# Tuning a minibinder against BilS

The target was BilS, a flavodoxin family protein. Its site combined a cluster of loops rich in small and polar residues with an adjoining, partly hydrophobic helical surface.

Target sequence: MDYLVVYTSNTGNTQKVAMKIFETLPGKSKDIVSLEELHGEEADMYFVGFWNNRGTCKTEVIDFLSDLHGKRVALFGTCGLSGNKEYFKQVEKQVSVFLPDDNEYLGCFLCGGKMAPQILEKYRQMQAIHDTPQIRALISAYEDGMSHPNEQDFKDAEEFVKSVLRE

Starting binder sequence: DKEEEEKEVEELEKVAEELLKVLEKKGFLIGEEILDEIYQVLKKISKSERALVLAIKRFGEILEERGYPFPDYD

Here is the predicted structure of the unmutated complex.
Amino acid sequence: MDYLVVYTSNTGNTQKVAMKIFETLPGKSKDIVSLEELHGEEADMYFVGFWNNRGTCKTEVIDFLSDLHGKRVALFGTCGLSGNKEYFKQVEKQVSVFLPDDNEYLGCFLCGGKMAPQILEKYRQMQAIHDTPQIRALISAYEDGMSHPNEQDFKDAEEFVKSVLRE
Amino acid sequence: DKEEEEKEVEELEKVAEELLKVLEKKGFLIGEEILDEIYQVLKKISKSERALVLAIKRFGEILEERGYPFPDYD
Repeated sequence: MDYLVVYTSNTGNTQKVAMKIFETLPGKSKDIVSLEELHGEEADMYFVGFWNNRGTCKTEVIDFLSDLHGKRVALFGTCGLSGNKEYFKQVEKQVSVFLPDDNEYLGCFLCGGKMAPQILEKYRQMQAIHDTPQIRALISAYEDGMSHPNEQDFKDAEEFVKSVLRE
Repeated sequence: DKEEEEKEVEELEKVAEELLKVLEKKGFLIGEEILDEIYQVLKKISKSERALVLAIKRFGEILEERGYPFPDYD
């Protein structure tokens, strides 16, 4: 199989990006699967989707990446601190570090993700207890992410796939 | 190797525990805030990026178990 899109998603944001990536990939020698439902599928090129979990990804994604050998691997994901390029670079580094060196790393695409309103309420409760620059940044990130993933993010995901394939 | 990596992770977790004591005295109460401060210190002393990330991830789990709030995304 030429391409496999493997992803984890909690509220559906990462799944939407994964579907766009799968849709963009050429030919019929491709599949899309959640990491939880992966059952022995293998490909030459992987698109591995994650969501930002405390600056990195879930353990299941770490384990999957750590077991990949001799493959071509691209990463994609969603992050609540949308619009902060330096943070996106940090998240990419903190996930890609788990990919063994015998793979060809093709790059990472990150975009913002819409969060549940309960998260904003929790942030405001935290701010009321201890108002810090960090909690203010979290509230700002929530507000920025309310419109994501959007049509521009999907176009950017499409361009990412085309860029990866030109290599 | 895995054995050396695990040794470093354990050493970094011990440093994180000491840092937590300082941060609590300064009034830090939010799990994400605490982890970010710990990350900024640990990245300056870590030998392996993998060990750094693993230590932070595991210490975040410890903080959450102790009741420090962590909102998750997706």

The 74-residue minibinder began with its third helix against target residues including T56, V97 and F98, while its C-terminal tail reached toward target W51 and the stretch from S9 to T14. Every structure and binding effect described here came from computation, not measurement. Each design was made from the best design so far and compared with it.

## 1. E37->N

E37->N, in the binder's second helix, was predicted to be deleterious. E37 had no consistent contact with the target, yet the mutant could not be placed reliably on BilS. The contacts did not explain this, though asparagine's low helix propensity may have mattered.

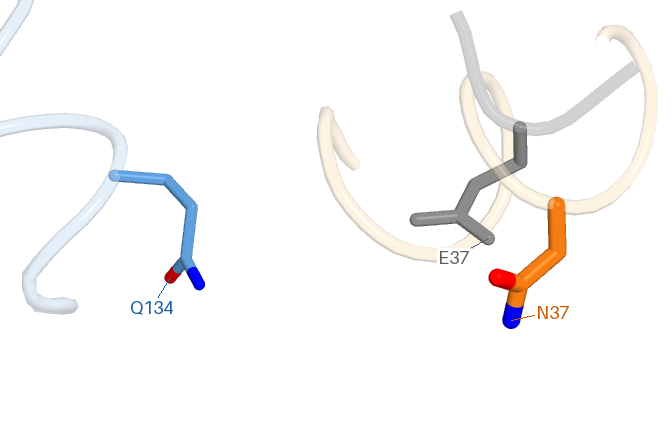
E37->N near target Q134, with the old side chain in gray, the new one in orange and target residues in blue. Throughout, dashed lines are the polar contacts of just the one model drawn; the description keeps to bonds found in a majority of the models.

## 2. E61->L + D74->L

E61->L + D74->L was expected to reduce affinity. Binder E61, in the third helix, had only grazed target T59, whereas the terminal D74 had hydrogen-bonded to target S9, T11, T14 and nearby backbone. The mutant gave no dependable complex. Leucine's side chain cannot make those bonds, so position 74 was the likelier cause, although this design did not separate the mutations.

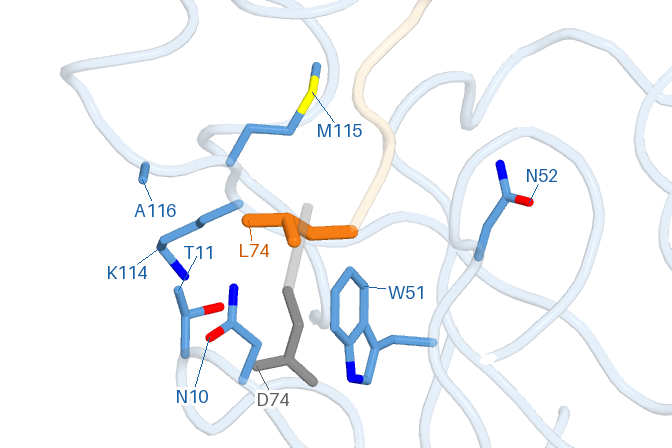
D74->L with target N10, T11, W51 and K114.

## 3. V53->Q

V53->Q, in the third helix, was expected to hurt. Valine had nestled against target T56, Q94 and F98, and with glutamine no convincing binding mode emerged. A longer, polar side chain probably suited this partly aromatic patch poorly.

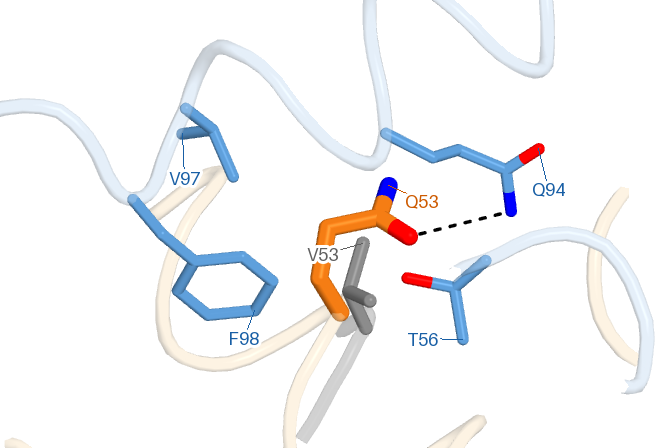
V53->Q with target T56, Q94, V97 and F98.

## 4. V15->I + I56->M

V15->I + I56->M was predicted to be beneficial and became the best design so far. Neither position, in the first and third helices respectively, held a target contact before or after. Elsewhere, binder P69 gained packing with target Y123, binder P71 met target M115, and the backbone of binder D74 bonded to target N13. Binder Y39 lost its hydrogen bond to target Q94. Either mutation may have adjusted how the binder presented its tail.

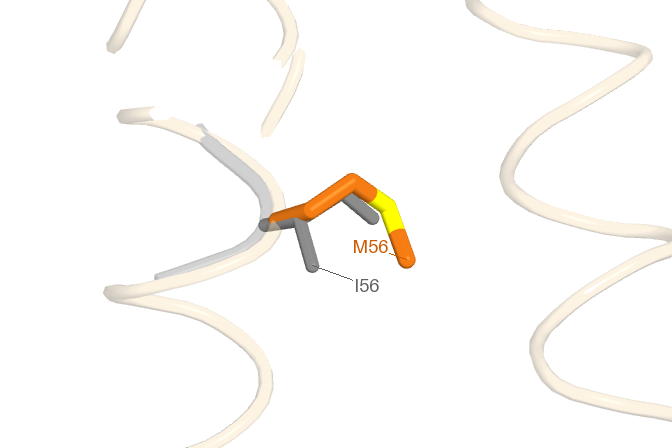
I56->M, with no target residue close enough to draw.

## 5. P71->L

In the tail, P71->L was expected to reduce affinity. Proline had rested against target M115 and I119, but leucine met target L138 instead as the binder shifted. Binder D72 traded target W51 for Y87, and the backbone of binder Y73 lost its bond to target T78. Proline's rigid ring may have kept the tail aligned with the site.

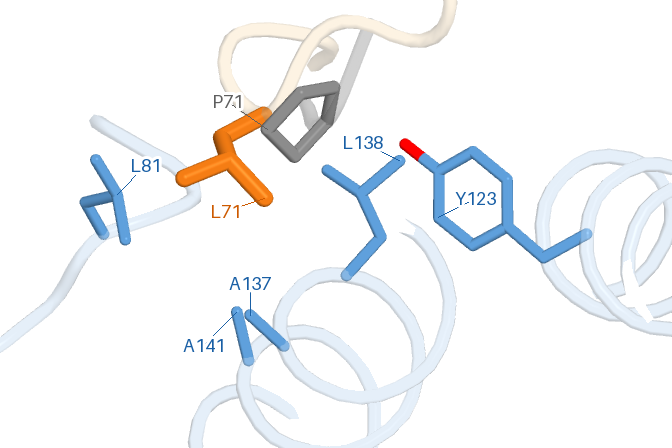
P71->L with target L81, Y123 and L138, the old binder overlaid on the new pose.

## 6. K57->I

K57->I, in the third helix, was predicted to be deleterious. Lysine had lain against target T59 and I62 and hydrogen-bonded to the backbone of target C57, while isoleucine touched only target T56. Lysine's reach and amino group apparently outweighed any repulsion from the target's nearby R54.

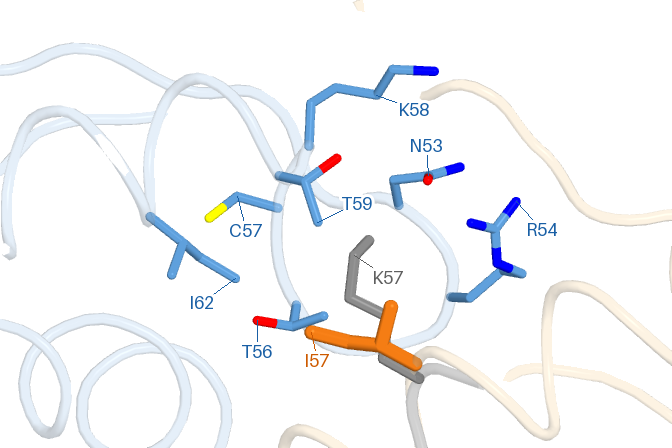
K57->I with target R54, T56, C57, T59 and I62.

## 7. D74->I

D74->I was expected to hurt. Aspartate had hydrogen-bonded to target S9, T11 and T14 and the surrounding backbone, whereas isoleucine found no lasting partner. The binder moved, and its P71, D72 and Y73 lost contacts too. Hydroxyls and backbone amides make a natural cradle for a carboxylate, which likely explained the poor showing of a hydrocarbon side chain.

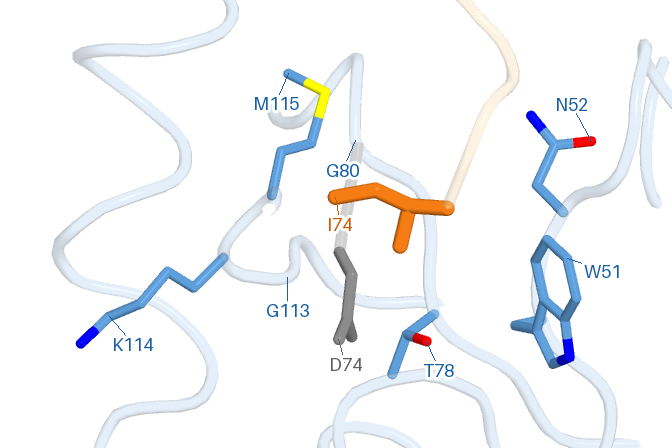
D74->I with target W51, N52, T78 and K114, the old binder overlaid on the new pose.

## 8. Y68->M

Y68->M was expected to enhance affinity and was carried forward. In this loop position after the third helix, neither tyrosine nor methionine engaged the target consistently, so the contacts left the gain unexplained.

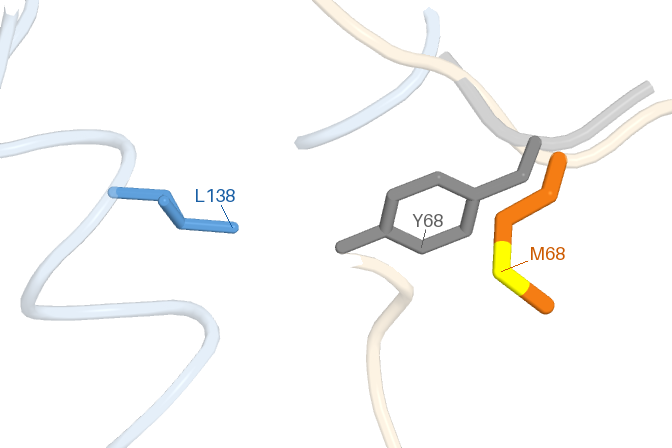
Y68->M near target L138.

## 9. Y73->A

Y73->A, in the tail, was predicted to be beneficial and joined the best design so far. Tyrosine had pressed against target N52, C79, G80 and M115. Alanine sat against target T78, C79 and G113, and its backbone kept the hydrogen bond to T78. Binder P71 and D74 gained backbone-to-backbone bonds with target G80 and N10 respectively, while giving up contact with target I119 and S9. The small side chain may have let the tail's backbone settle more snugly among the loops.

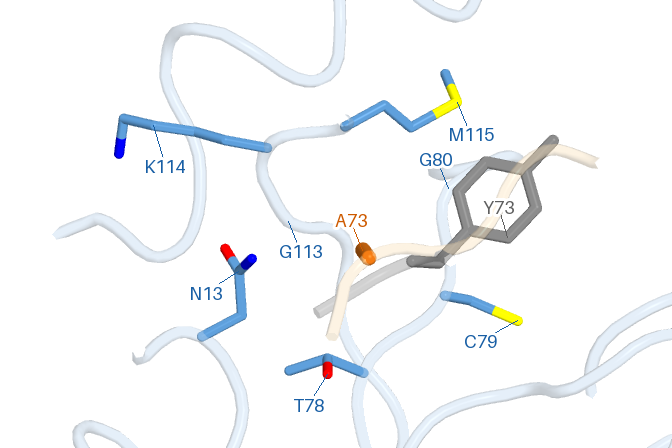
Y73->A with target T78, C79, G80, G113 and M115.

## 10. K57->I

K57->I, made on the updated binder, was again expected to reduce affinity. Lysine had hydrogen-bonded to target N53 and the C57 backbone while lying along T56, K58, T59 and I62. Isoleucine retained only T56, and the salt bridge between binder E61 and target R54 also disappeared. A short, branched side chain seemed unable to span this surface.

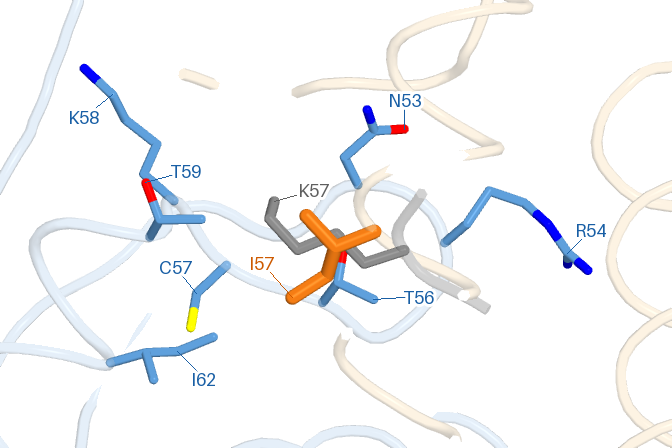
K57->I with target N53, T56, C57, K58 and I62.

## 11. E49->V + K57->T

E49->V + K57->T, both in the third helix, was predicted to be strongly deleterious. Binder position 49 touched target V97 with either side chain. Threonine made hydrogen bonds to target T56 and, through its backbone, R54, but lost lysine's wider contacts. Binder V53 also came away from target T56, Q94 and V97. The helix appeared less well seated, and either mutation could have contributed.

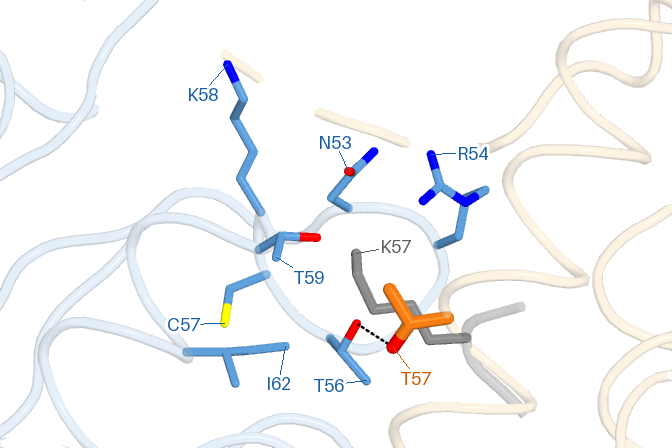
K57->T with target N53, R54, T56 and C57.

## 12. E18->Q

E18->Q was predicted to be neutral and was not kept. This first-helix position had no persistent target contact in either form, and its charge seemed to matter little.

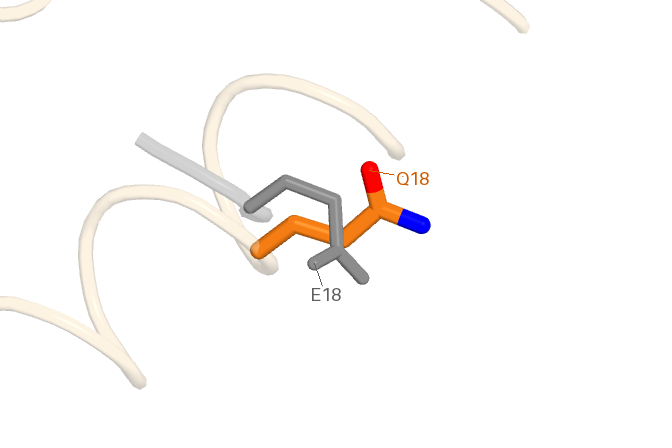
E18->Q, with no target residue near enough to show.

## 13. D74->M

D74->M was expected to reduce affinity sharply. Aspartate had hydrogen-bonded to target N10 and T11 and leaned on W51, but the methionine variant had no reliable placement. Flexible methionine, like branched isoleucine, presumably had little to offer the hydrogen-bond donors lining this pocket.

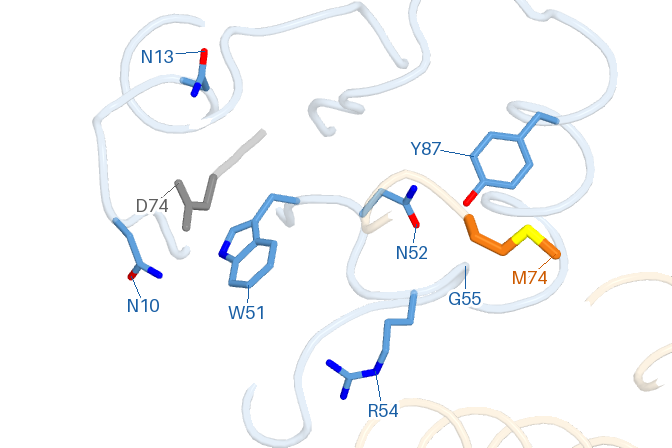
D74->M with target N10, N13, W51 and N52, the variant overlaid on the earlier design's pose.

## 14. A73->K

A73->K was expected to hurt considerably. Alanine's contacts with target T78, C79 and G113 gave way to a hydrogen bond from lysine's backbone to target N10. Binder P71 lost its backbone bond with target G80, and binder D72 left target W51. The long, charged side chain probably could not occupy alanine's niche and displaced the tail.

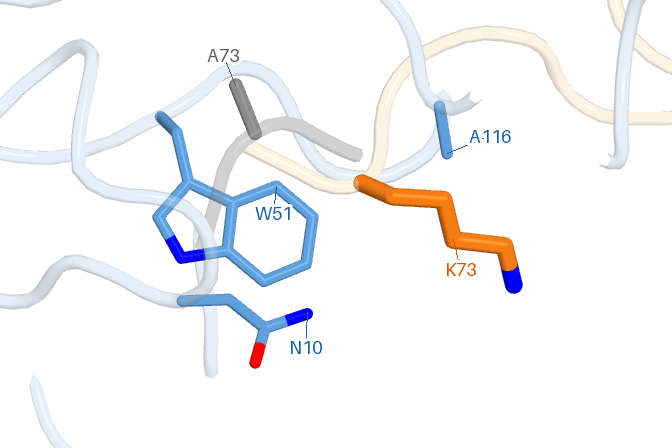
A73->K with target N10, W51 and A116, the old binder overlaid on the new pose.

## 15. A73->E

A73->E was predicted to be highly deleterious. Glutamate touched target G80 and M115 in place of alanine's partners, and the bond between binder P71 and target G80 again vanished. Since the bulkier tyrosine had kept its backbone bond to target T78, size was probably only part of the problem. The niche seemed to disfavor charge of either sign.

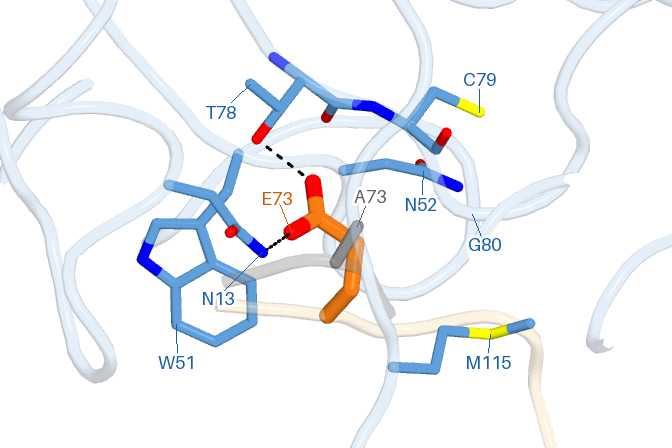
A73->E with target T78, C79, G80 and M115.

## 16. E8->D + I62->V

E8->D + I62->V was expected to help, and both mutations were carried forward. They shortened side chains in the binder's first and third helices, with no regular target contact before or after. Binder L54 gained packing against the target's I62, and the backbone of binder K57 bonded to target R54. The third helix may have settled differently, but neither mutation could be credited alone.

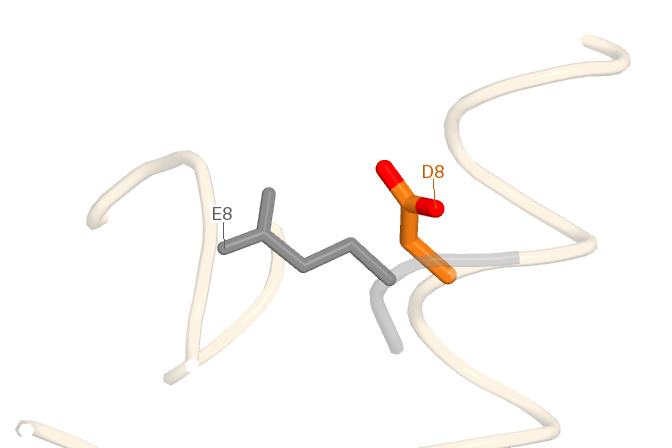
E8->D, with no target residue within drawing range.

## 17. D1->S + R50->Q

D1->S + R50->Q was expected to reduce affinity greatly. The binder's first residue stayed out of the interface. In its third helix, R50 had hydrogen-bonded to target S66 and rested on F98. Glutamine kept F98 and touched target V97, but bonded to the V97 backbone instead of S66. The contacts gained in the previous design were also lost. Losing arginine's reach was a plausible cause, though it was not tested separately.

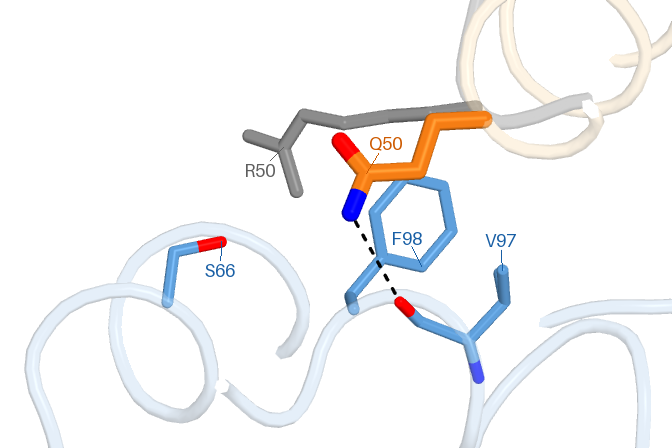
R50->Q with target S66, V97 and F98.

## 18. L19->R + K57->I

L19->R + K57->I was predicted to be deleterious. Position 19, in the binder's first helix, had no stable target partner either way. Isoleucine kept contact with target T56 and R54 but lost lysine's hydrogen bonds to N53 and C57. New packing by binder F28 and I30 evidently did not compensate. This matched the earlier K57->I designs, leaving the effect of L19->R unknown.

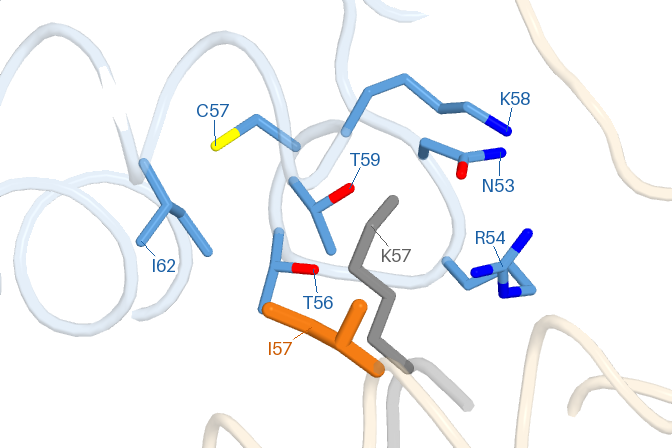
K57->I with target N53, R54, T56, C57 and I62.

## The final design

Design 16 was the best overall, with a confidently modelled interface and a large predicted improvement over the start. It carried E8->D + V15->I + I56->M + I62->V + Y68->M + Y73->A. Of these positions, only 73 was in steady contact with the target.

Final binder sequence: DKEEEEKDVEELEKIAEELLKVLEKKGFLIGEEILDEIYQVLKKISKSERALVLAMKRFGEVLEERGMPFPDAD

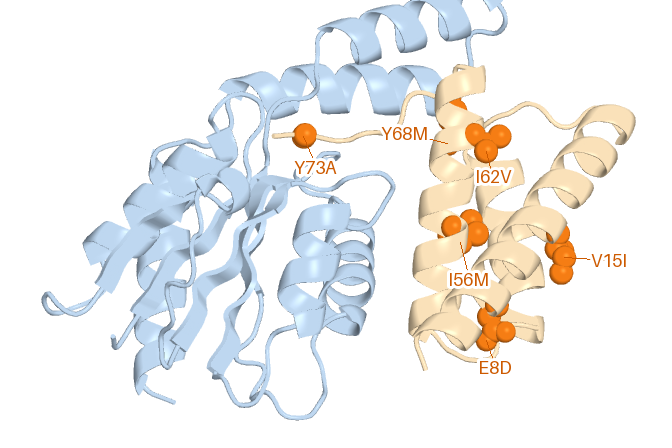
The final complex, with BilS in pale blue, the binder in pale orange and side chains that differ from the start as orange spheres.

## What BilS wanted from a binder

The predictions favored an interface carried by the tail and the third helix. In the tail, they favored aspartate at 74 to accept hydrogen bonds from the target's S9 to T14 stretch, small, uncharged alanine at 73 beside target T78 and C79, and proline at 71 against target L81 and M115. Binder P69, F70 and D72 also made contacts but were never varied.

On the helix, they favored compact, hydrophobic valine at 53 against target F98 and long, hydrogen-bonding lysine at 57 reaching target N53 and C57. Arginine at 50 looked useful, on the evidence of a paired mutation. Binder L54 packed against target F98 and binder E64 formed a salt bridge with target R54, though neither was tested.

Modest substitutions outside the interface were worth exploring, with mixed predicted effects. Within it, the predictions argued against hydrophobic residues at 74, charge at 73, leucine at 71, glutamine at 53 and short, branched side chains at 57.